User: The target is a PAS domain-containing protein from Rhodospirillales: MSNPEWLADAICFVERPAIASDMIAGVERRWEALKGGRSFPSRQDIDPFLFQPWLPYISIVELKDEPFRVFYRLVGTEVARFGQEDFSYKWLSETGWEPELKAANLEIYRRLRERRVPQFGLSRIEWEGQSDRVFEWGVFPLSNDGEAVSHCLSVDDFRSIAPRQSPLG

The starting minibinder is: MSFSPDFERIAEEMIAALKELLGPDATESDYLFYLLESDVPGIEEGSRTFLRENAAAFREYLRRQ

Predicted complex (target, then binder):
């Protein structure tokens, strides 16, 4: 088995209609409301009390340039638990993850910044000794200057972990 | 609103720990997010629980700083 095949199956971008998660839908509604008529909410607009039902599943990620790199500012307790590492206050490069997983995650944020609109997907996760489990996620762009996507509001719906029954798994 | 000496002591310990962890650019939103959903190195579980149960008071305390 080659690593490229596994990496291609590890993270799968999907369009919004493929997302069934009420958690992701809730975060999306809050993000849209905070954005208003602007292209993006700012980092400071993210009020934790407005996201309180979902905070354990939320992360705040900072995107840096020269070179492009990713810093995990905040990681909810369920995100840390399912990630099997508390990567809060770490660069993506400093995590203990396999290089292929780091590259896949970096691509999510690079795509978010390029597309400038929310991105959605399915990711594979090892759960209860099984590696065929998947969960739904969404990432939402934030901007401190209204122009560049400087941060990401991420939600990972680990309550949706289920056995994969499709060719993807 | 006035804050008890015990509240102020615990709140100041949390603020100091968060400032060290998050750096000078951290906002009220960052502090509240960490209080509500993250472990903060150097803070006792009881102190964190106390502030979580009084999160609105902690928010007000931050705003007066």
């Amino acid at each position: 088995m080659s690593n490229p095949e596994w990496l291609a199956d590890a993270i799968c971008f999907v369009e919004r209609p493929a997302i069934a998660s009420d958690m992701i839908a809730g975060v999306e509604r809050r993000w849209e409301a905070l954005k208003g008529g602007r292209s993006f909410p700012s980092r400071q607009d993210i009020d934790p009390f407005l996201f309180q039902p979902w905070l354990p599943y939320i992360s705040i990620v900072e995107l840096k340039d020269e070179p492009f790199r990713v810093f995990y500012r905040l990681v909810g307790t369920e995100v840390a638990r399912f990630g099997q590492e508390d990567f809060s206050y770490k660069w993506l490069s400093e995590t203990g993850w396999e290089p292929e997983l780091k590259a896949a995650n970096l691509e999510i944020y690079r795509r978010l910044r390029e597309r400038r609109v929310p991105q959605f997907g399915l990711s594979r996760i090892e759960w209860e000794g099984q590696s065929d489990r998947v969960f739904e996620w969404g990432v939402f762009p934030l901007s401190n200057d209204g122009e560049a996507v400087s941060h990401c509001l991420s939600v990972d719906d680990f309550r949706s972990i289920a056995p994969r029954q499709s060719p993807l798994g | 609103m006035s804050f008890s000496p015990d509240f102020e002591r615990i709140a100041e310990e949390m603020i100091a720990a968060l400032k060290e962890l998050l750096g000078p650019d951290a906002t009220e939103s960052d502090y509240l997010f960490y209080l509500l959903e993250s472990d903060v190195p150097g803070i006792e579980e009881g102190s964190r629980t106390f502030l979580r149960e009084n999160a609105a008071a902690f928010r007000e305390y931050l705003r007066r700083q």

Expert: All structures and binding outcomes here are computed predictions, not measurements.

User: Does Arg59Lys in the binder strengthen or weaken the predicted complex?

Expert: It does neither. Lysine keeps arginine's salt bridge to target Asp47 and its contact with Phe49, so either positive side chain appears to serve. The starting design remains the parent, the best design so far.

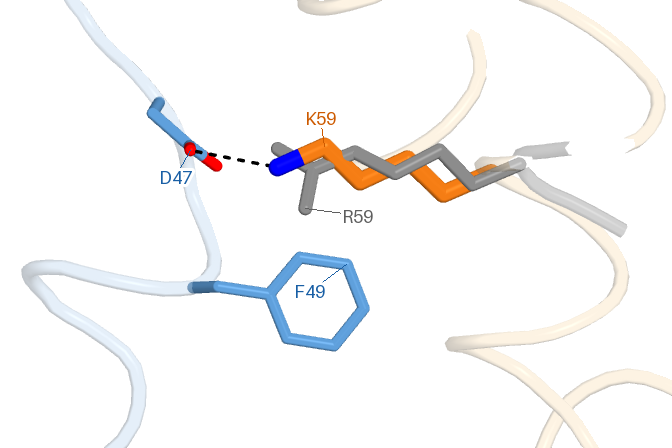
Arg59Lys is shown with the old side chain gray, the new one orange, and target Asp47 and Phe49 blue. Dashes in these pictures mark polar contacts in a single prediction; the text goes by what most predictions agree on, which may be fewer bonds.

User: With Leu22Val, would the complex be more or less stable?

Expert: About equally stable in the prediction, so the parent stays. This first-helix position trades a backbone hydrogen bond to target Arg73 for packing against Tyr89.

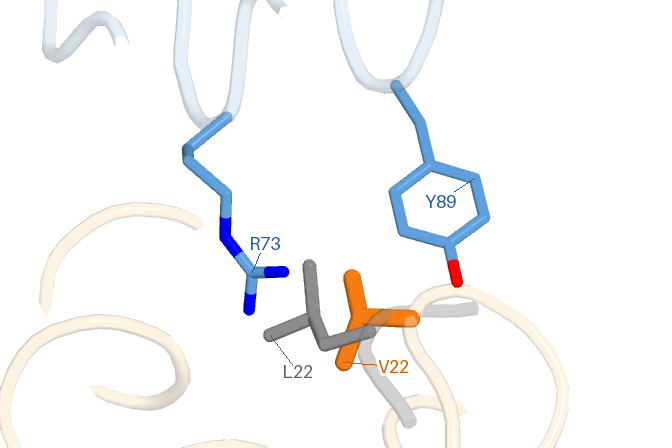
Leu22Val is shown with target Arg73 and Tyr89.

User: Does Tyr34Phe make this a weaker binder?

Expert: No, predicted binding is essentially unchanged, and tyrosine stays. Removing the hydroxyl costs a hydrogen bond to target Arg73's backbone, but the ring still meets Leu74 and now reaches Tyr89, perhaps compensating.

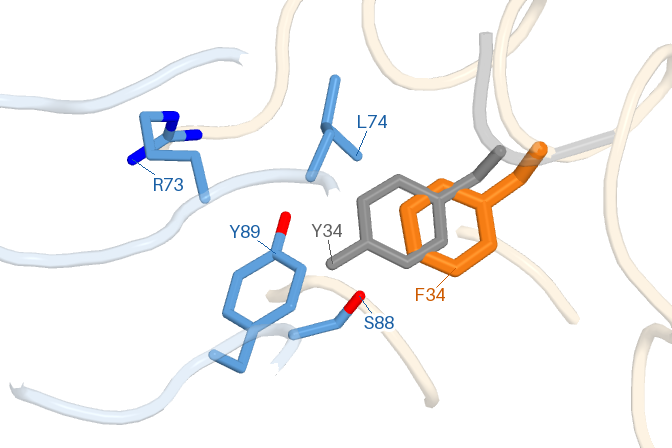
Tyr34Phe is shown with target Arg73, Leu74 and Tyr89.

User: What happens to affinity with Leu21Phe?

Expert: Predicted affinity holds steady, leaving the parent unchanged. Leucine rests against target Tyr89, whereas the larger ring only grazes it.

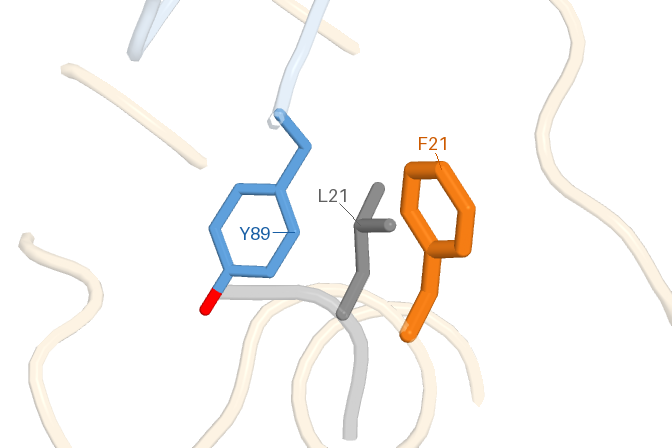
Leu21Phe is shown with target Tyr89.

User: Does Asp30Trp strengthen or weaken the complex?

Expert: It weakens the predicted complex and is dropped. Tryptophan cannot form aspartate's salt bridge to target Arg43, a plausible cause, though the variant's placement is too uncertain to describe.

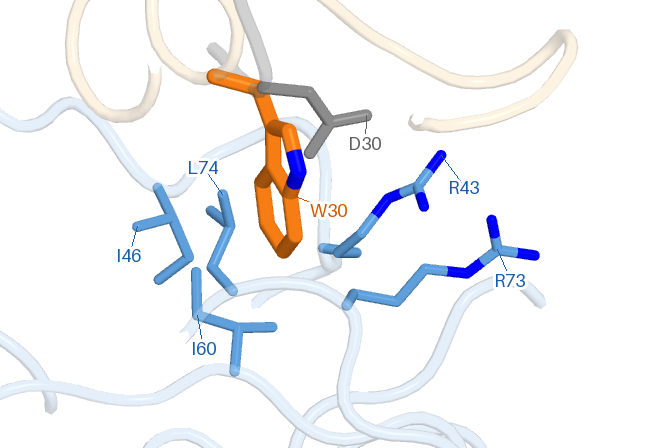
Asp30Trp is shown with target Arg43, Ile60 and Arg73.

User: If Glu37Ala went in, would the complex be more or less stable?

Expert: More stable, as modelled, and this becomes the parent. Glutamate lies against target Leu55 and Pro56 and hydrogen-bonds to Thr77. Alanine keeps the Leu55 contact and bonds backbone to backbone with Thr77, suggesting that a small residue lets the chains approach. Binder Leu32 loses its contact with target Pro48, and binder Tyr34 its hydrogen bond.

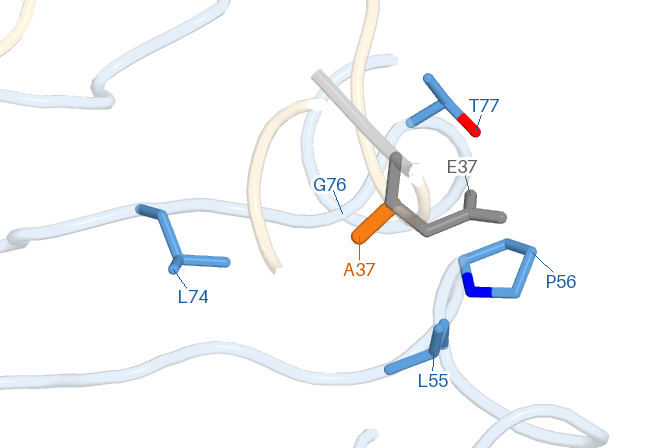
Glu37Ala is shown with target Leu55, Pro56 and Thr77.

User: Do Asp39His and Arg59His together make this a weaker binder?

Expert: Yes, it is predicted to be weaker, so neither is kept. Loop position 39 stays at the margin near target Thr77, while binder His59 loses the salt bridge to target Asp47 and most contact with Phe49. That loss may matter, but this step cannot separate the mutations.

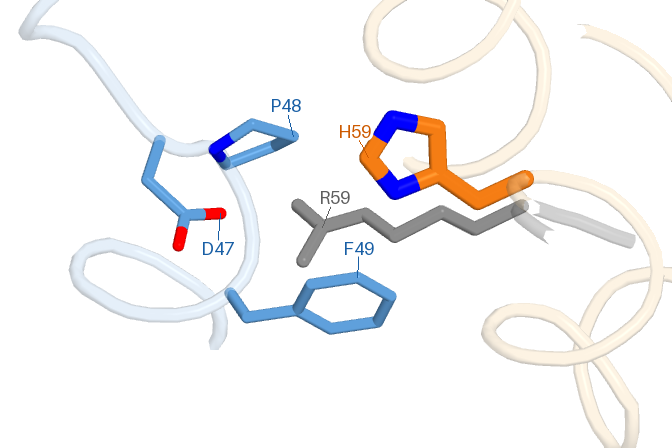
Arg59His is shown with target Asp47, Pro48 and Phe49.

User: What happens to affinity when Leu21Ala is introduced?

Expert: Predicted affinity rises sharply, giving a new parent. Both side chains only skim target Tyr89, so the benefit is probably indirect. Target Arg73 gains a salt bridge with binder Asp25, contact with binder Asp30, and a hydrogen bond with binder Leu22's backbone, which lets go of target Tyr89.

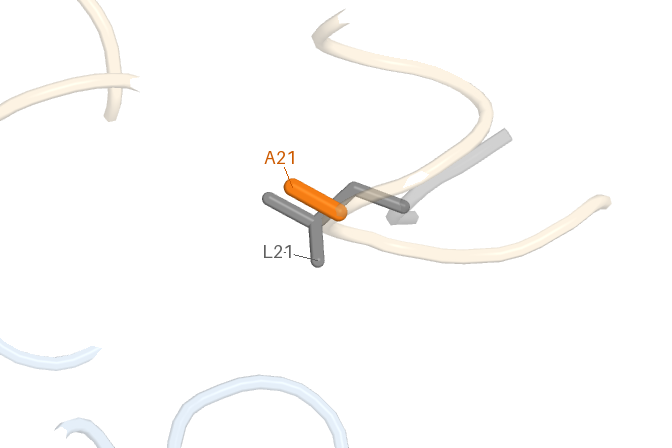
Leu21Ala is shown with no target residue close enough to draw.

User: Does Ala37Tyr strengthen or weaken the complex?

Expert: It greatly weakens the modelled complex, so alanine stays. Tyrosine still meets target Leu55, but the backbone-to-backbone bond with Thr77 goes, as do binder Asp25's salt bridge and binder Leu32's packing. The bulky ring may shift the second helix.

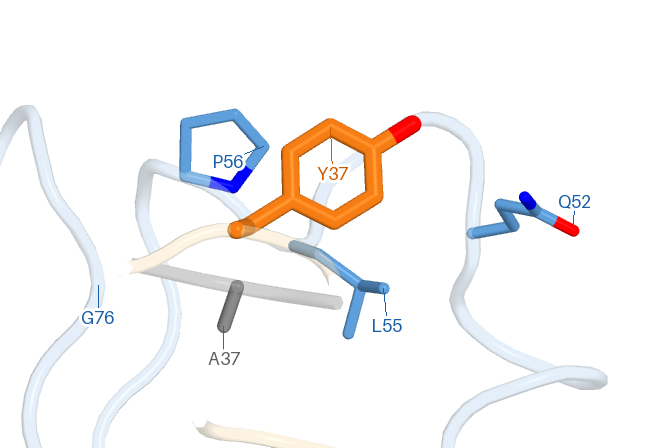
Ala37Tyr is shown with target Gln52, Leu55 and Pro56.

User: Would Phe33Ala leave the complex more or less stable?

Expert: Far less stable, by prediction, and it is discarded. Phenylalanine sits among target Ile46, Pro48, Leu55, Ile58, Ile60 and Leu74. No reliable binding arrangement emerges for alanine, which presumably leaves this hydrophobic pocket empty.

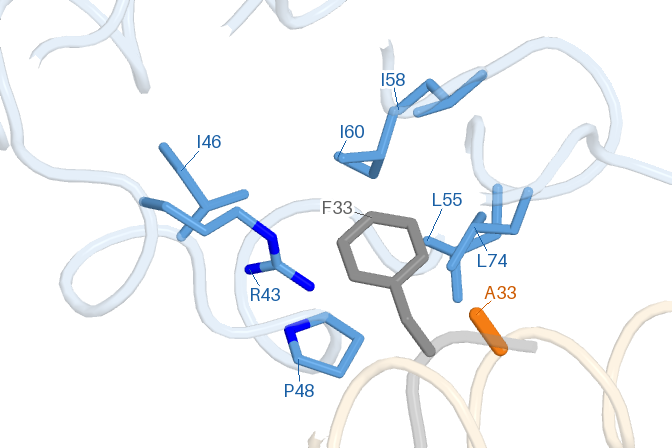
Phe33Ala is laid onto the parent's pose, with target Ile46, Pro48, Leu55, Ile58, Ile60 and Leu74.

User: Does Ala55Glu make this a weaker binder?

Expert: Yes, much weaker in the prediction, so the parent stands. Both residues touch target Phe49 from the fourth helix, but binder Leu32 and Ser38 lose packing. A larger, charged side chain probably suits this aromatic surface poorly.

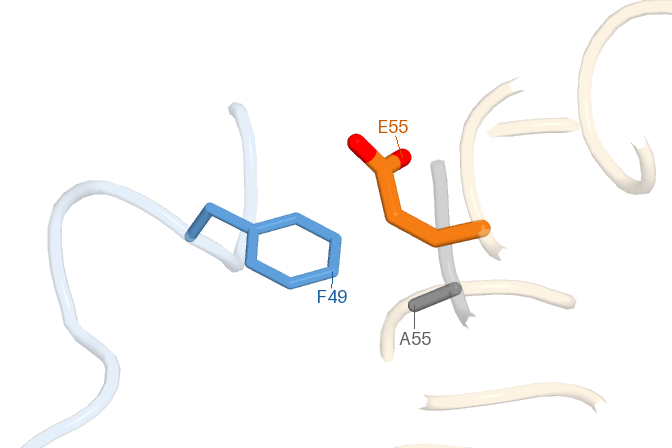
Ala55Glu is shown with target Phe49.

User: What happens to affinity with Gly23Phe plus Asp30Trp?

Expert: Computed affinity falls steeply, and both are dropped. Position 23 hardly reaches target Tyr89 either way. Tryptophan lies against target Arg43, Ile60 and Arg73 but forfeits aspartate's salt bridges to those arginines. This fits the result for Asp30Trp alone, though Gly23Phe may contribute.

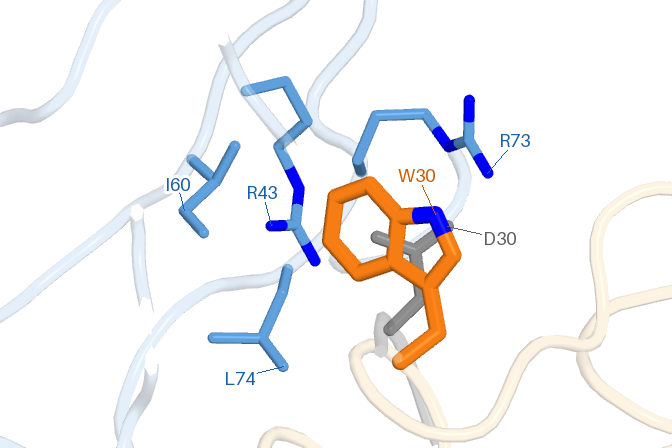
Asp30Trp is shown with target Arg43, Ile60, Arg73 and Leu74.

User: Does Asp39Arg strengthen or weaken the complex?

Expert: It weakens the predicted complex considerably and is not kept. Arginine makes fuller contact with target Thr77 than aspartate does, yet binder Leu22 loses its bond to target Arg73, and binder Asp30 and Leu32 lose packing. Accommodating it may disturb the wider interface.

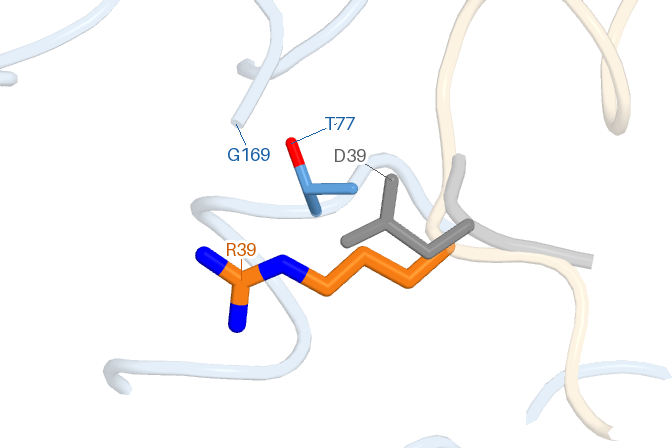
Asp39Arg is shown with target Thr77 and Gly169.

User: With Tyr34Trp, would the complex be more or less stable?

Expert: Much less stable, as computed, so tyrosine remains. Tryptophan keeps contact with target Leu74, adds Ser88 and Tyr89, and bonds to Arg73's backbone, but gives up tyrosine's hydrogen bond to Asp86. Binder Leu22, Asp25 and Asp30 all lose interactions with target Arg73, which likely outweighs the gains.

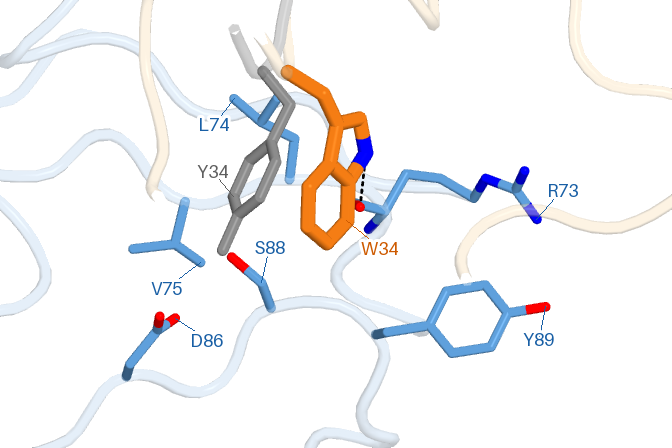
Tyr34Trp is shown with target Arg73, Leu74, Asp86 and Tyr89.

User: Do Asp39Asn and Ala56Ile together make this a weaker binder?

Expert: No, a stronger one by prediction, and both enter the parent. Asparagine settles against target Thr77 and isoleucine against target Phe49, where the old residues made only glancing contact. A larger hydrophobic group plausibly suits that ring, but neither mutation can be credited alone.

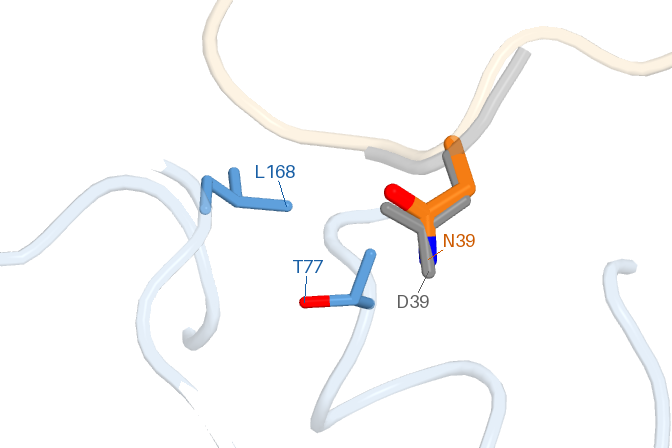
Asp39Asn is shown with target Thr77 and Leu168.

User: What happens to affinity when Phe33Tyr goes in?

Expert: Predicted affinity drops sharply, so phenylalanine stays. Tyrosine keeps much of the pocket but no longer reaches target Ile58 and Ile60, probably because its polar hydroxyl is costly to bury there.

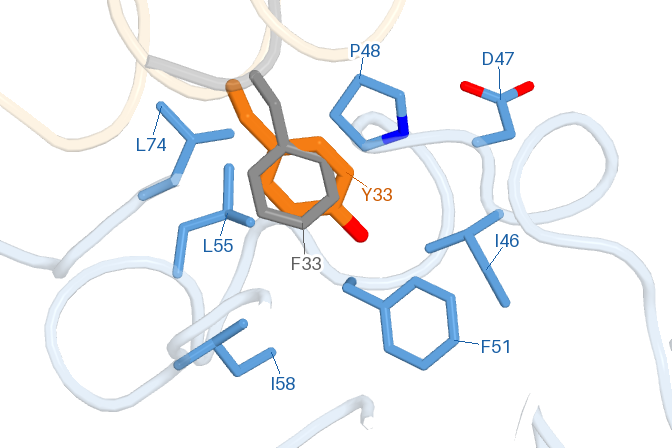
Phe33Tyr is shown with target Ile46, Pro48, Leu55, Ile58 and Leu74.

User: Does Ala37Met strengthen or weaken the complex?

Expert: It greatly weakens the modelled complex and is set aside. Methionine keeps alanine's contacts and adds target Ile58, Val75 and Gly76. However, binder Asp30 loses its salt bridge to target Arg73, and binder Leu32 leaves target Pro48. Bulk here again seems to compromise the fit elsewhere.

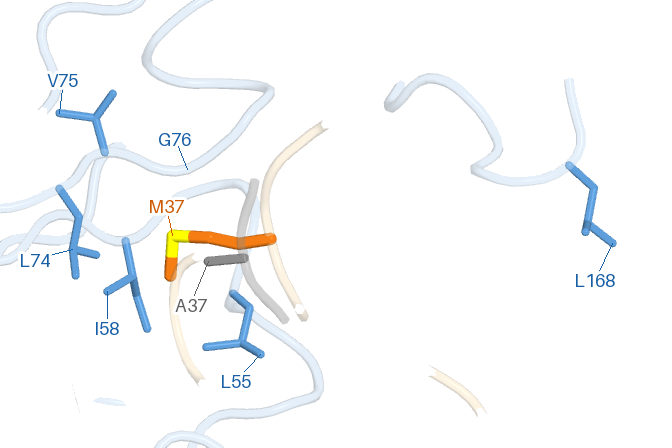
Ala37Met is shown with target Leu55, Ile58, Val75 and Gly76.

User: Which design is best overall?

Expert: The one carrying Leu21Ala, Glu37Ala, Asp39Asn and Ala56Ile, predicted to bind far better than the start: MSFSPDFERIAEEMIAALKEALGPDATESDYLFYLLASNVPGIEEGSRTFLRENAIAFREYLRRQ

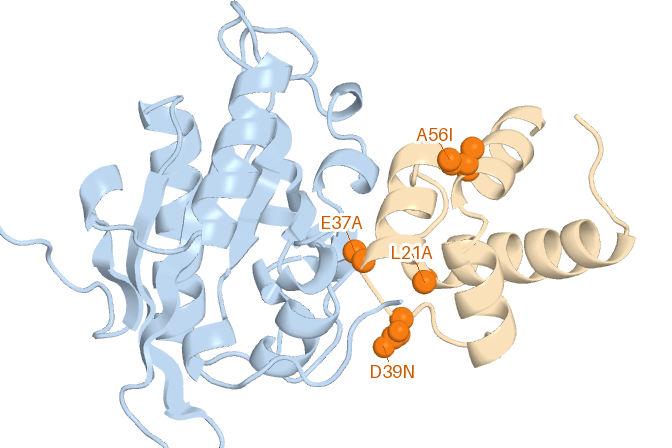
The final complex has the target pale blue, the binder pale orange, and the changed side chains as orange spheres.

User: What does this target want from a binder?

Expert: The predictions favor a hydrophobic center with charged partners around it. Binder Phe33 fills the pocket lined by target Leu55, Ile58, Ile60 and Leu74. Binder Asp30 pairs with target Arg43 and Arg73, and binder Asp25 also engages the latter. Binder Leu32, Leu36, Ala55 and Ile56 cover target Phe49, while arginine or lysine at binder position 59 pairs with target Asp47.

Elsewhere on the binder, they favor alanine at 21 and 37, tyrosine or phenylalanine at 34, and Asn39 together with Ile56. They disfavor shrinking Phe33 or giving it a hydroxyl, bulk at 37, tryptophan at 30 or 34, arginine at 39 and glutamate at 55. Extra local contact appears to be a poor trade when it disturbs the interactions around target Arg73.